Q: The target is a MoaD/ThiS family protein from Lentisphaera: MAHKVKLWGQLKHIAGEEYVEVSGAKTVKELVFHLAEQKTEISEMLLVDGQPNPSILVFVNDNQHLWENPTELQESDAITLMSPIAGG
The starting design is a 93-residue minibinder: SEKFERLLRKGRAMVASYKKLFATPGNFDKYIGSFRDNLQSYAKDMAEALDLDKDEVLDIANDVVDKMINEGMSVEAAFKEFIDRVKTLAGLN

Modelled complex:
Amino acid sequence: MAHKVKLWGQLKHIAGEEYVEVSGAKTVKELVFHLAEQKTEISEMLLVDGQPNPSILVFVNDNQHLWENPTELQESDAITLMSPIAGG
Amino acid sequence: SEKFERLLRKGRAMVASYKKLFATPGNFDKYIGSFRDNLQSYAKDMAEALDLDKDEVLDIANDVVDKMINEGMSVEAAFKEFIDRVKTLAGLN
């Protein structure tokens, strides 16, 4: 199962792409880990101490993902990521 | 429309994050460029959702950020003005 992840702002600029395809993620947490592996240039923005950076806003079908209430991703889910802070 | 309402909630989540961030002295100067970049991405999504000219919506985004910088407009007031002007452009109000 693959998702085309839309990047906003500084994530987009540093990654050099608006969309990054991420395969094999069943949860937002897995998706963030896979994205950080694929786009090492934004890894330090996406991860803090080896875990998803809580400052990153993640949207699933334009609804904000809540880390305390994770849901399983569906094949058709549209994912957007943004960071309010410029790299680190 | 449902797409527009979802984008409004998304934009409000972004604004809430920046309102909190800008409350710390010095963070405005440090992160206003990041806000501009994220608002521009949001503006492109809004233009697509409302079938509007992308450059016109981007111009509105840059105008409200300039007001934040030059006139001290709050992030909440800037977002409200952005939405109001986008609605006018779309014929929604």
């Amino acid at each position: 199962m693959a998702h085309k992840v839309k990047l906003w702002g500084q994530l987009k600029h540093i990654a050099g792409e608006e969309y990054v395809e991420v395969s094999g993620a069943k949860t937002v947490k897995e998706l963030v880990f896979h994205l950080a592996e694929q786009k090492t240039e934004i890894s330090e923005m996406l991860l803090v101490d080896g875990q998803p950076n809580p400052s990153i806003l993640v949207f699933v079908n334009d609804n904000q993902h809540l880390w305390e209430n994770p849901t399983e991703l569906q094949e058709s889910d549209a994912i957007t990521l943004m960071s309010p802070i410029a790299g680190g | 429309s449902e797409k527009f309402e979802r984008l409004l909630r998304k934009g409000r989540a972004m604004v809430a994050s920046y309102k909190k961030l800008f409350a710390t002295p010095g963070n405005f100067d440090k992160y206003i460029g990041s806000f501009r970049d994220n608002l521009q991405s949001y503006a492109k999504d809004m233009a697509e959702a409302l079938d509007l000219d992308k450059d016109e919506v981007l111009d509105i985004a840059n105008d409200v950020v300039d007001k934040m910088i030059n006139e001290g407009m709050s992030v909440e007031a800037a977002f409200k003005e952005f939405i109001d002007r986008v609605k006018t452009l779309a014929g929604l109000n």
How does it sit on the target?

A: Every structure and outcome here is a computed prediction, untested by experiment. The binder's first helix runs from the target's Asp62 loop across Phe59 and Met82 to Pro84. Its second helix covers the target's Trp8, pairs with Lys6, and hydrogen bonds to loop backbone at Gly9, Ser83 and Pro84. Each variant mutates the best binder so far, called the parent.

Q: Binder Asn38 hydrogen bonds to the backbone of target Gly9 and Ser83 and rests against Met82. Is asparagine 38 to leucine worth synthesizing for tighter binding?

A: No, it is predicted to bind far worse, and no reliable bound arrangement emerges. Leucine is similar in size but its side chain cannot hydrogen bond, which probably leaves both target loops without a partner.

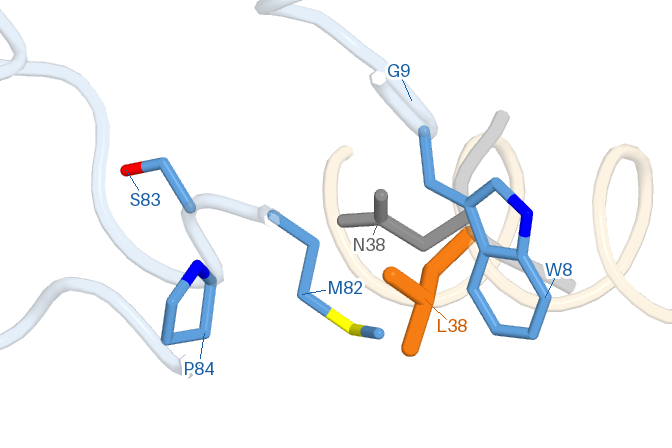
Asparagine 38 to leucine, with the old side chain gray, the new one orange, and target residues including Gly9, Met82 and Ser83 blue. In every panel, a dashed line is a polar contact in that particular model; the text counts only contacts that most of the models share.

Q: Binder Ser41 and Tyr42 both touch target Trp8, and the serine also bonds to the Gly9 backbone. What is expected from serine 41 to methionine with tyrosine 42 to isoleucine?

A: Binding is expected to be greatly impaired, with the binder's placement uncertain. Methionine may crowd a tight spot and isoleucine may cover the tryptophan poorly, but their effects cannot be separated.

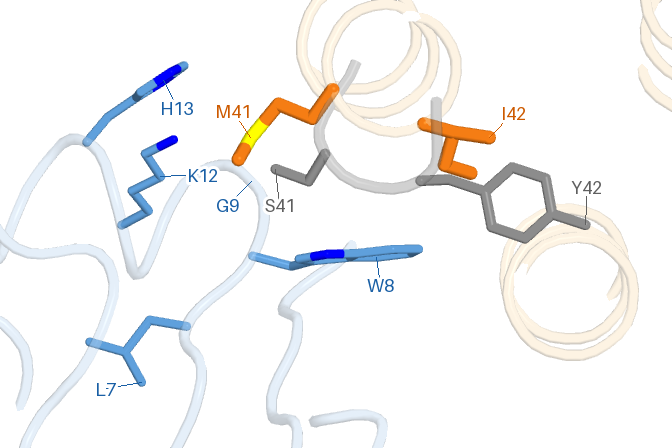
Serine 41 to methionine and tyrosine 42 to isoleucine, near target Trp8, Gly9 and Lys12.

Q: Binder Tyr31 lies against target Ile85, while binder Lys80, in helix 4, has no lasting target contact. Is binding lost with tyrosine 31 to aspartate plus lysine 80 to aspartate?

A: No, predicted binding improves, and this becomes the parent. Neither aspartate steadily touches the target. Binder Ser17 gains contact with target Pro84, while binder Leu21 leaves target Ile85 and binder Asp37 loses its bond to target Gln10. These shifts do not clearly explain the gain.

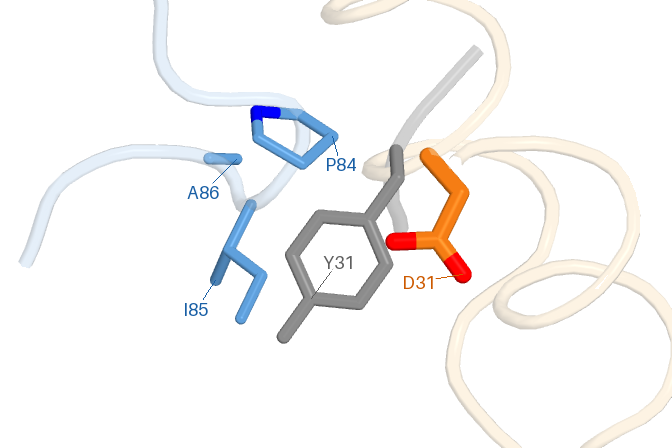
Tyrosine 31 to aspartate, beside target Pro84, Ile85 and Ala86.

Q: Binder Leu7 only grazes target Asp62. Does leucine 7 to glutamine make a weaker binder?

A: It is predicted to be stronger, in fact, so the mutation is kept. Glutamine also just grazes Asp62, suggesting an indirect effect. Binder Asp31 and Ser34 gain hydrogen bonds to the backbone of target Ala86 and Ser83, respectively, and binder Asp37 regains target Gln10. Meanwhile, binder Lys10 leaves target Thr80, and binder Ser17 leaves target Pro84.

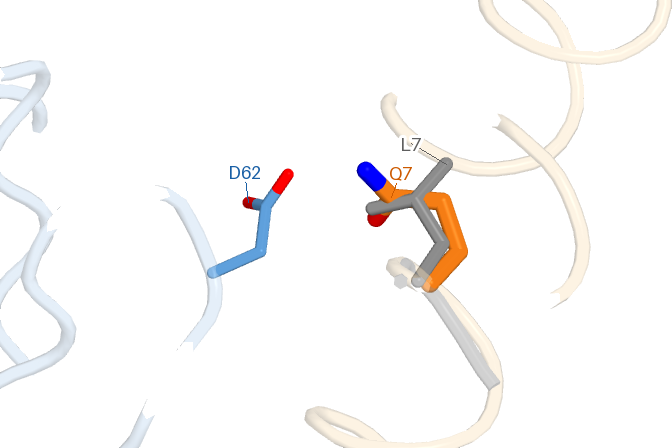
Leucine 7 to glutamine, near target Asp62.

Q: Binder Arg6 forms a salt bridge with target Asp62, and binder Ser34 bonds to the backbone of target Ser83 and Pro84 while touching Ala86. Could arginine 6 to glutamate with serine 34 to alanine give a tighter hold?

A: No, the modelled hold is looser. Glutamate puts a negative charge beside target Asp62, and alanine keeps the Ala86 contact but loses the hydrogen bonds. Either could account for the decline.

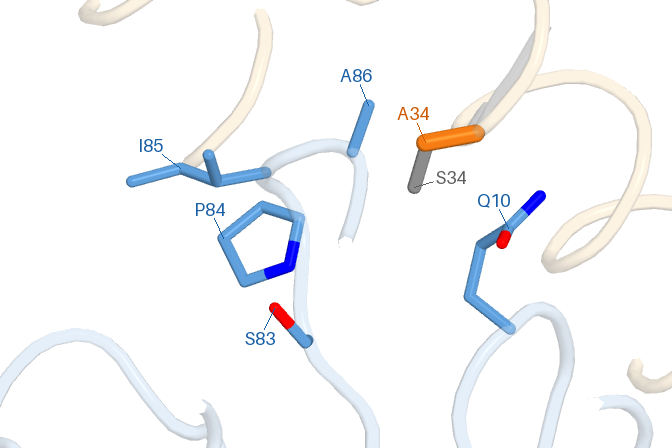
Serine 34 to alanine, beside target Ser83, Pro84 and Ala86.

Q: Binder Met14 sits against target Met82, while binder Asp37 touches target Gly9 and His13 and bonds to Gln10. Does methionine 14 to asparagine with aspartate 37 to asparagine reduce binding?

A: Yes, predicted binding falls sharply, leaving no dependable picture of the complex. A short polar side chain probably suits the target's methionine poorly, though removing the charge at binder position 37 may also matter.

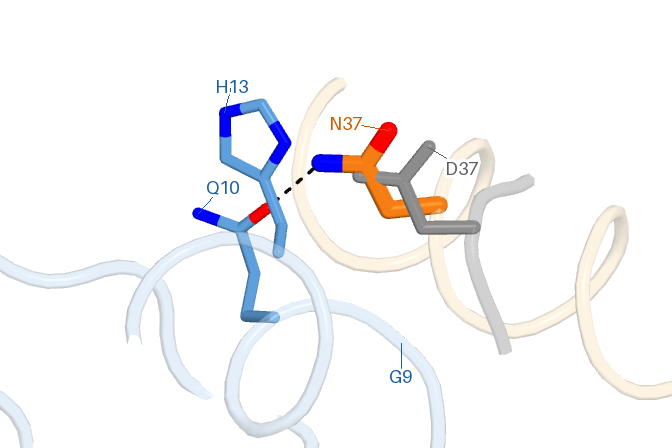
Aspartate 37 to asparagine, near target Gly9, Gln10 and His13.

Q: Binder Glu81, in helix 4, makes no consistent contact with the target. Is glutamate 81 to aspartate worth making?

A: Probably not. Predicted binding looks about the same, and the parent stays. Aspartate keeps the charge and likewise finds no partner on the target.

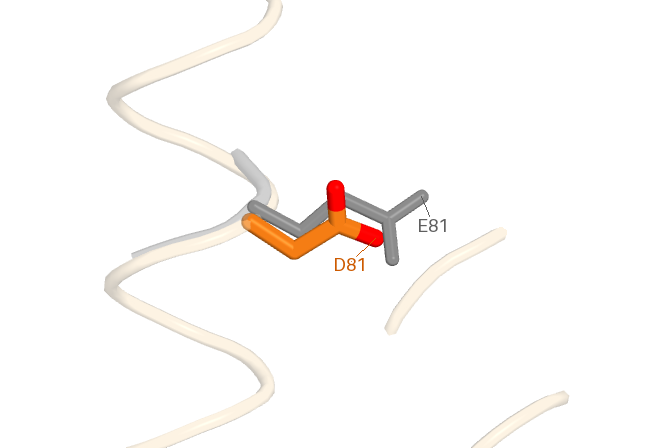
Glutamate 81 to aspartate, with no target residue close enough to draw.

Q: Binder Asp31 and Ser34 both hydrogen bond to backbone in the target's Ser83 to Ala86 loop. How should aspartate 31 to valine with serine 34 to arginine compare with the parent?

A: Expected binding is much poorer. Valine has no stable contact, and arginine lies against target Ile85 and Ala86 without replacing the bonds. Losing this grip on the backbone is a plausible cause, though neither mutation can be singled out.

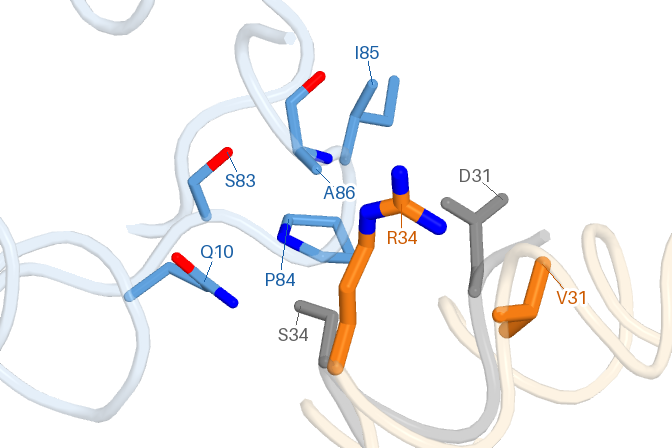
Serine 34 to arginine and aspartate 31 to valine, along target Ser83 to Ala86.

Q: Binder Asp45 forms a salt bridge with target Lys6 and a hydrogen bond with Trp8, near the target's like-charged Glu18. Is binding lost with aspartate 45 to alanine plus aspartate 31 to valine, which replaces the partner of target Ala86?

A: Yes, computed binding declines steeply. Alanine only brushes target Trp8, valine loses the Ala86 bond, and binder Ser34 lets go of target Ser83 and Ala86. Helix 2 probably suffers from losing polar anchors at both ends.

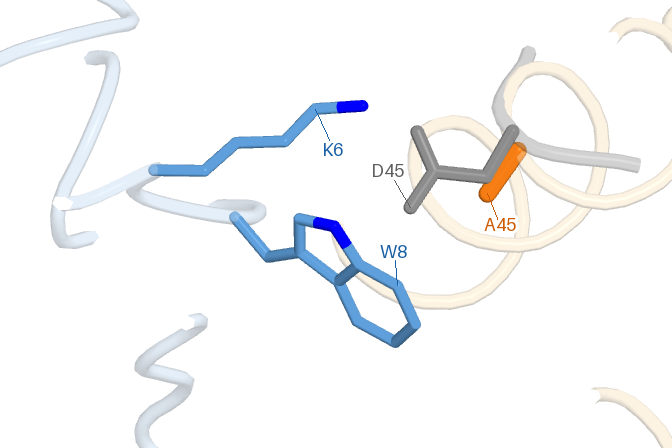
Aspartate 45 to alanine, beside target Lys6 and Trp8.

Q: Binder Tyr42 leans on target Trp8. Does tyrosine 42 to threonine alone weaken the binder?

A: Yes, it is predicted to be far weaker. Threonine hardly reaches the tryptophan, suggesting that this position needs a large side chain to cover the indole ring.

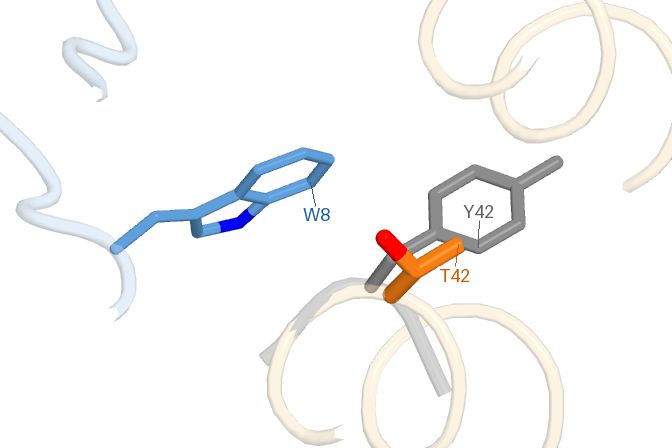
Tyrosine 42 to threonine, beside target Trp8.

Q: Binder Asp31 bonds to the backbone of target Ala86. Could aspartate 31 to phenylalanine tighten the hold?

A: No, the predicted hold loosens. The ring meets target Ile85, as the original tyrosine does, but the hydrogen bond goes. Binder Ser34 also loses target Ser83 and Ala86, and binder Met14 loses target Met82. Polar contact with this loop seems more useful here than a ring against it.

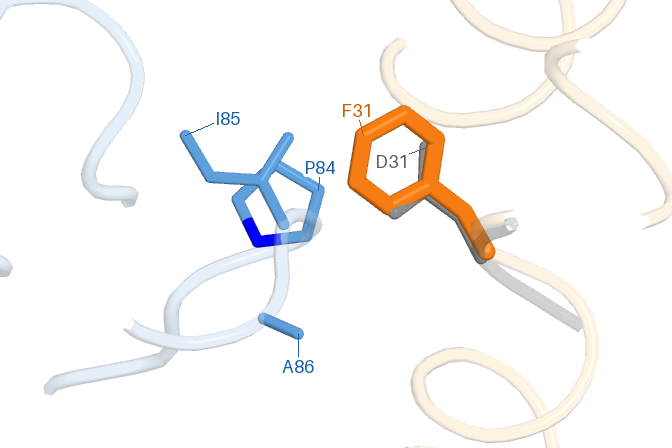
Aspartate 31 to phenylalanine, near target Pro84, Ile85 and Ala86.

Q: Binder Asp45 engages target Lys6 and Trp8. Does aspartate 45 to arginine reduce binding?

A: Yes, the predicted reduction is large, and the binder has no well-defined position on the target. A long, positive side chain probably repels target Lys6, and it cannot accept a hydrogen bond from Trp8.

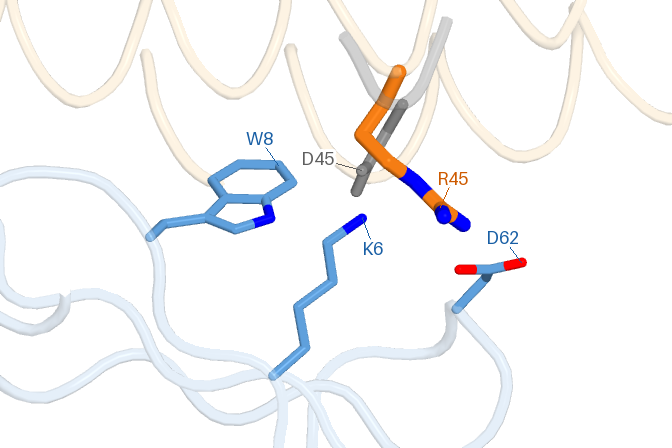
Aspartate 45 to arginine, near target Lys6, Trp8 and Asp62.

Q: Binder Tyr42 covers target Trp8, and binder Lys44 sits near another positive charge, target Lys12. Is tyrosine 42 to phenylalanine with lysine 44 to glutamate worth synthesizing?

A: Yes, likely so. Predicted binding improves, and this variant becomes the parent. Phenylalanine keeps the ring against target Trp8, while glutamate forms a salt bridge with target Lys12, despite lying near target Glu18. Turning repulsion into attraction is a plausible explanation, but neither mutation is assessed alone.

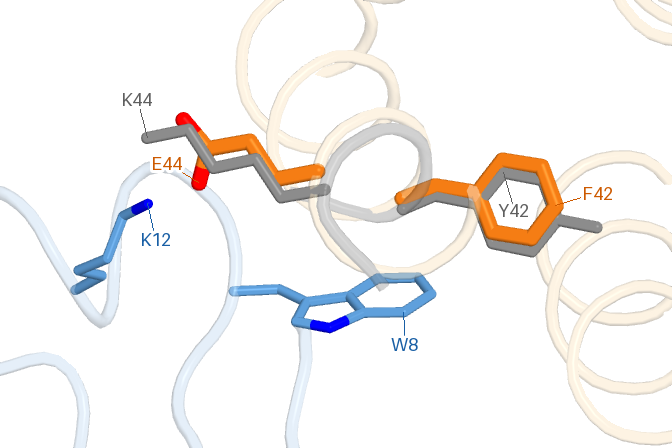
Lysine 44 to glutamate and tyrosine 42 to phenylalanine, beside target Trp8 and Lys12.

Q: Binder Leu21 rests on target Pro84. What is the expected outcome of leucine 21 to alanine?

A: Binding is expected to be severely impaired. Alanine only skims target Ile85 and Gly87. Binder Tyr18 gives up its hydrogen bond and packing at target Pro84 for contact with Ile85, binder Ser34 loses target Ser83, and binder Asn27 picks up target Gly87. Leucine's bulk apparently helps keep this loop seated.

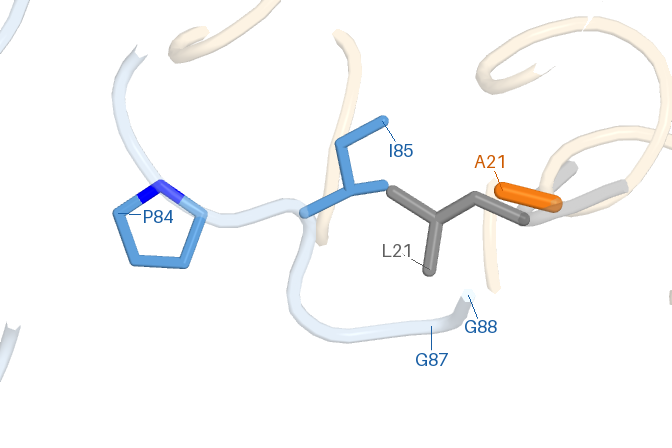
Leucine 21 to alanine, near target Pro84, Ile85 and Gly87.

Q: Binder Met14 and Leu21 touch target Met82 and Pro84, respectively. Is binding lost with methionine 14 to tyrosine plus leucine 21 to tyrosine?

A: Yes, modelled binding drops greatly. Binder Tyr14 meets target Trp8 and Met82, binder Tyr21 meets target Ile85 and Ala86, and binder Glu48 gains a salt bridge with target Lys6. However, binder Tyr18 and Asp31 lose their bonds to the target backbone, so the larger rings may be displacing the loop.

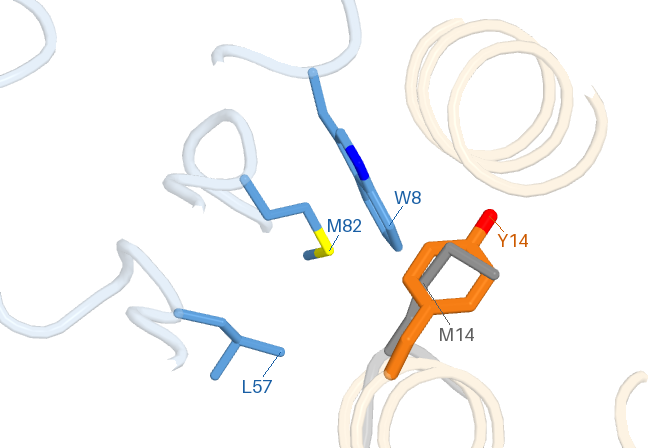
Methionine 14 to tyrosine, among target Trp8, Leu57 and Met82.

Q: Binder Arg9 hydrogen bonds to target Asn63, and binder Tyr18 both touches target Pro84 and bonds to its backbone. Does arginine 9 to tyrosine with tyrosine 18 to phenylalanine make a weaker binder?

A: Yes, it is predicted to be weaker. The new tyrosine lies against target Asn63, and phenylalanine against target Met82 and Pro84, but neither hydrogen bonds. Binder Asp31 also loses target Ala86. The added packing seemingly fails to repay the lost bonds.

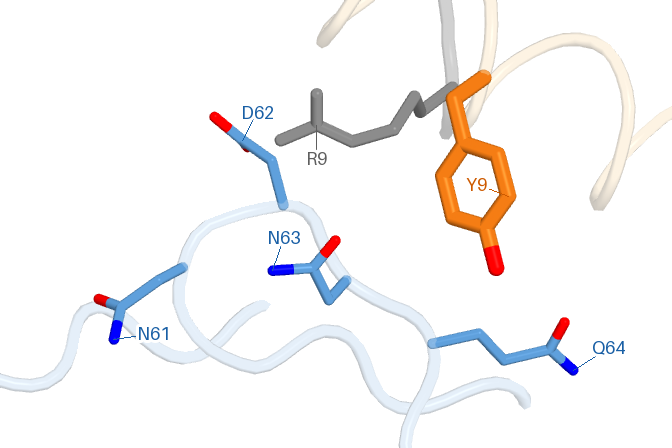
Arginine 9 to tyrosine, beside target Asn61 to Gln64.

Q: Binder Asp37 now touches target Gly9 and His13. Could aspartate 37 to glutamate give a tighter hold?

A: No, the computed hold stays similar, so the parent keeps aspartate. Glutamate retains those contacts and adds hydrogen bonds to target His13 and the Gln10 backbone. The cost of ordering a longer side chain may offset them.

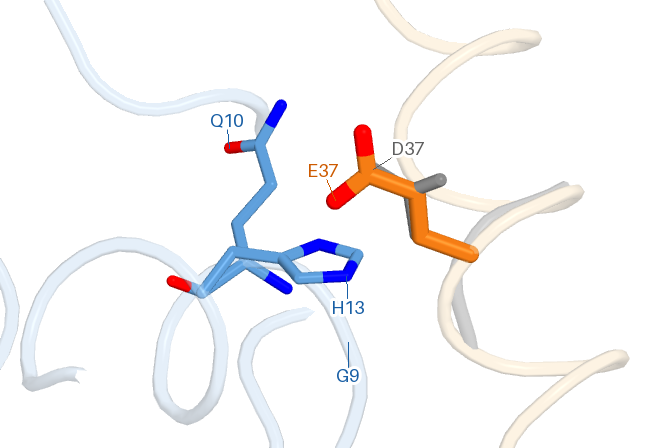
Aspartate 37 to glutamate, near target Gly9, Gln10 and His13.

Q: Binder Lys10 lies across target Trp8 and Phe59 and pairs with Asp62, while binder Asp45 holds target Lys6 and Trp8. Does lysine 10 to arginine with aspartate 45 to leucine reduce binding?

A: Yes, predicted binding is far lower. Arginine keeps the aromatic contacts but trades the salt bridge for a bond to the backbone of target Asn61. Leucine touches target Lys6 and Trp8 without any polar bonding. The lost charge pairs probably matter, though each mutation's share is unknown.

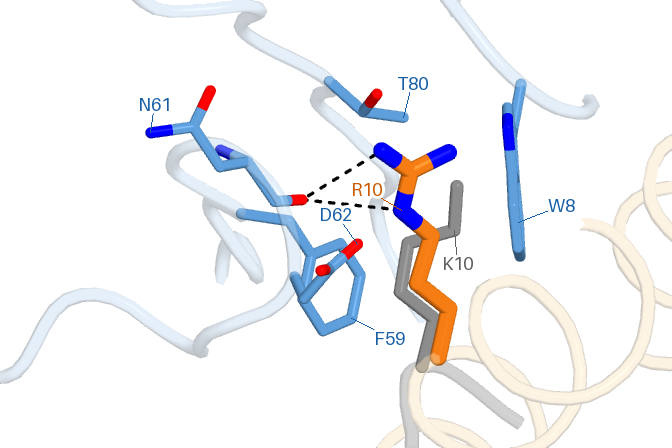
Lysine 10 to arginine, among target Trp8, Phe59, Asn61 and Asp62.

Q: Which design comes out best?

A: The one carrying leucine 7 to glutamine, tyrosine 31 to aspartate, tyrosine 42 to phenylalanine, lysine 44 to glutamate and lysine 80 to aspartate. It is predicted to bind far better than the start, with a confidently modelled interface.
Its sequence is: SEKFERQLRKGRAMVASYKKLFATPGNFDKDIGSFRDNLQSFAEDMAEALDLDKDEVLDIANDVVDKMINEGMSVEAAFDEFIDRVKTLAGLN

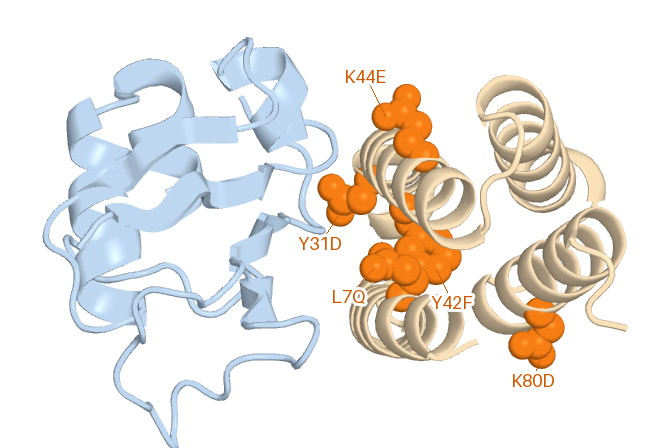
The final complex, with the target pale blue, the binder pale orange, and side chains that differ from the start as orange spheres.

Q: What does this target want from a binder?

A: The predictions favor hydrogen bonds to the backbone of the target's Ser83 to Ala86 loop, supplied by binder Tyr18 and the compact polar Asp31, Ser34 and Asn38. Alongside them, they favor medium-sized hydrophobic residues, binder Met14 and Leu21, against target Met82 and Pro84. Target Trp8 is best served by an aromatic ring at binder position 42, with a small serine retained at 41.

They also favor complementary charges: binder Arg6 and Lys10 at target Asp62, binder Glu44 at target Lys12, and binder Asp45 at target Lys6. Single mutations support the preferences at binder positions 21, 31, 38, 42 and 45, while the rest depend on paired mutations and are less certain.

The predictions argue against shrinking binder residues 21 or 42, enlarging 14 and 21 together, making 45 positive, or trading hydrogen bonds to the target backbone for hydrophobic bulk.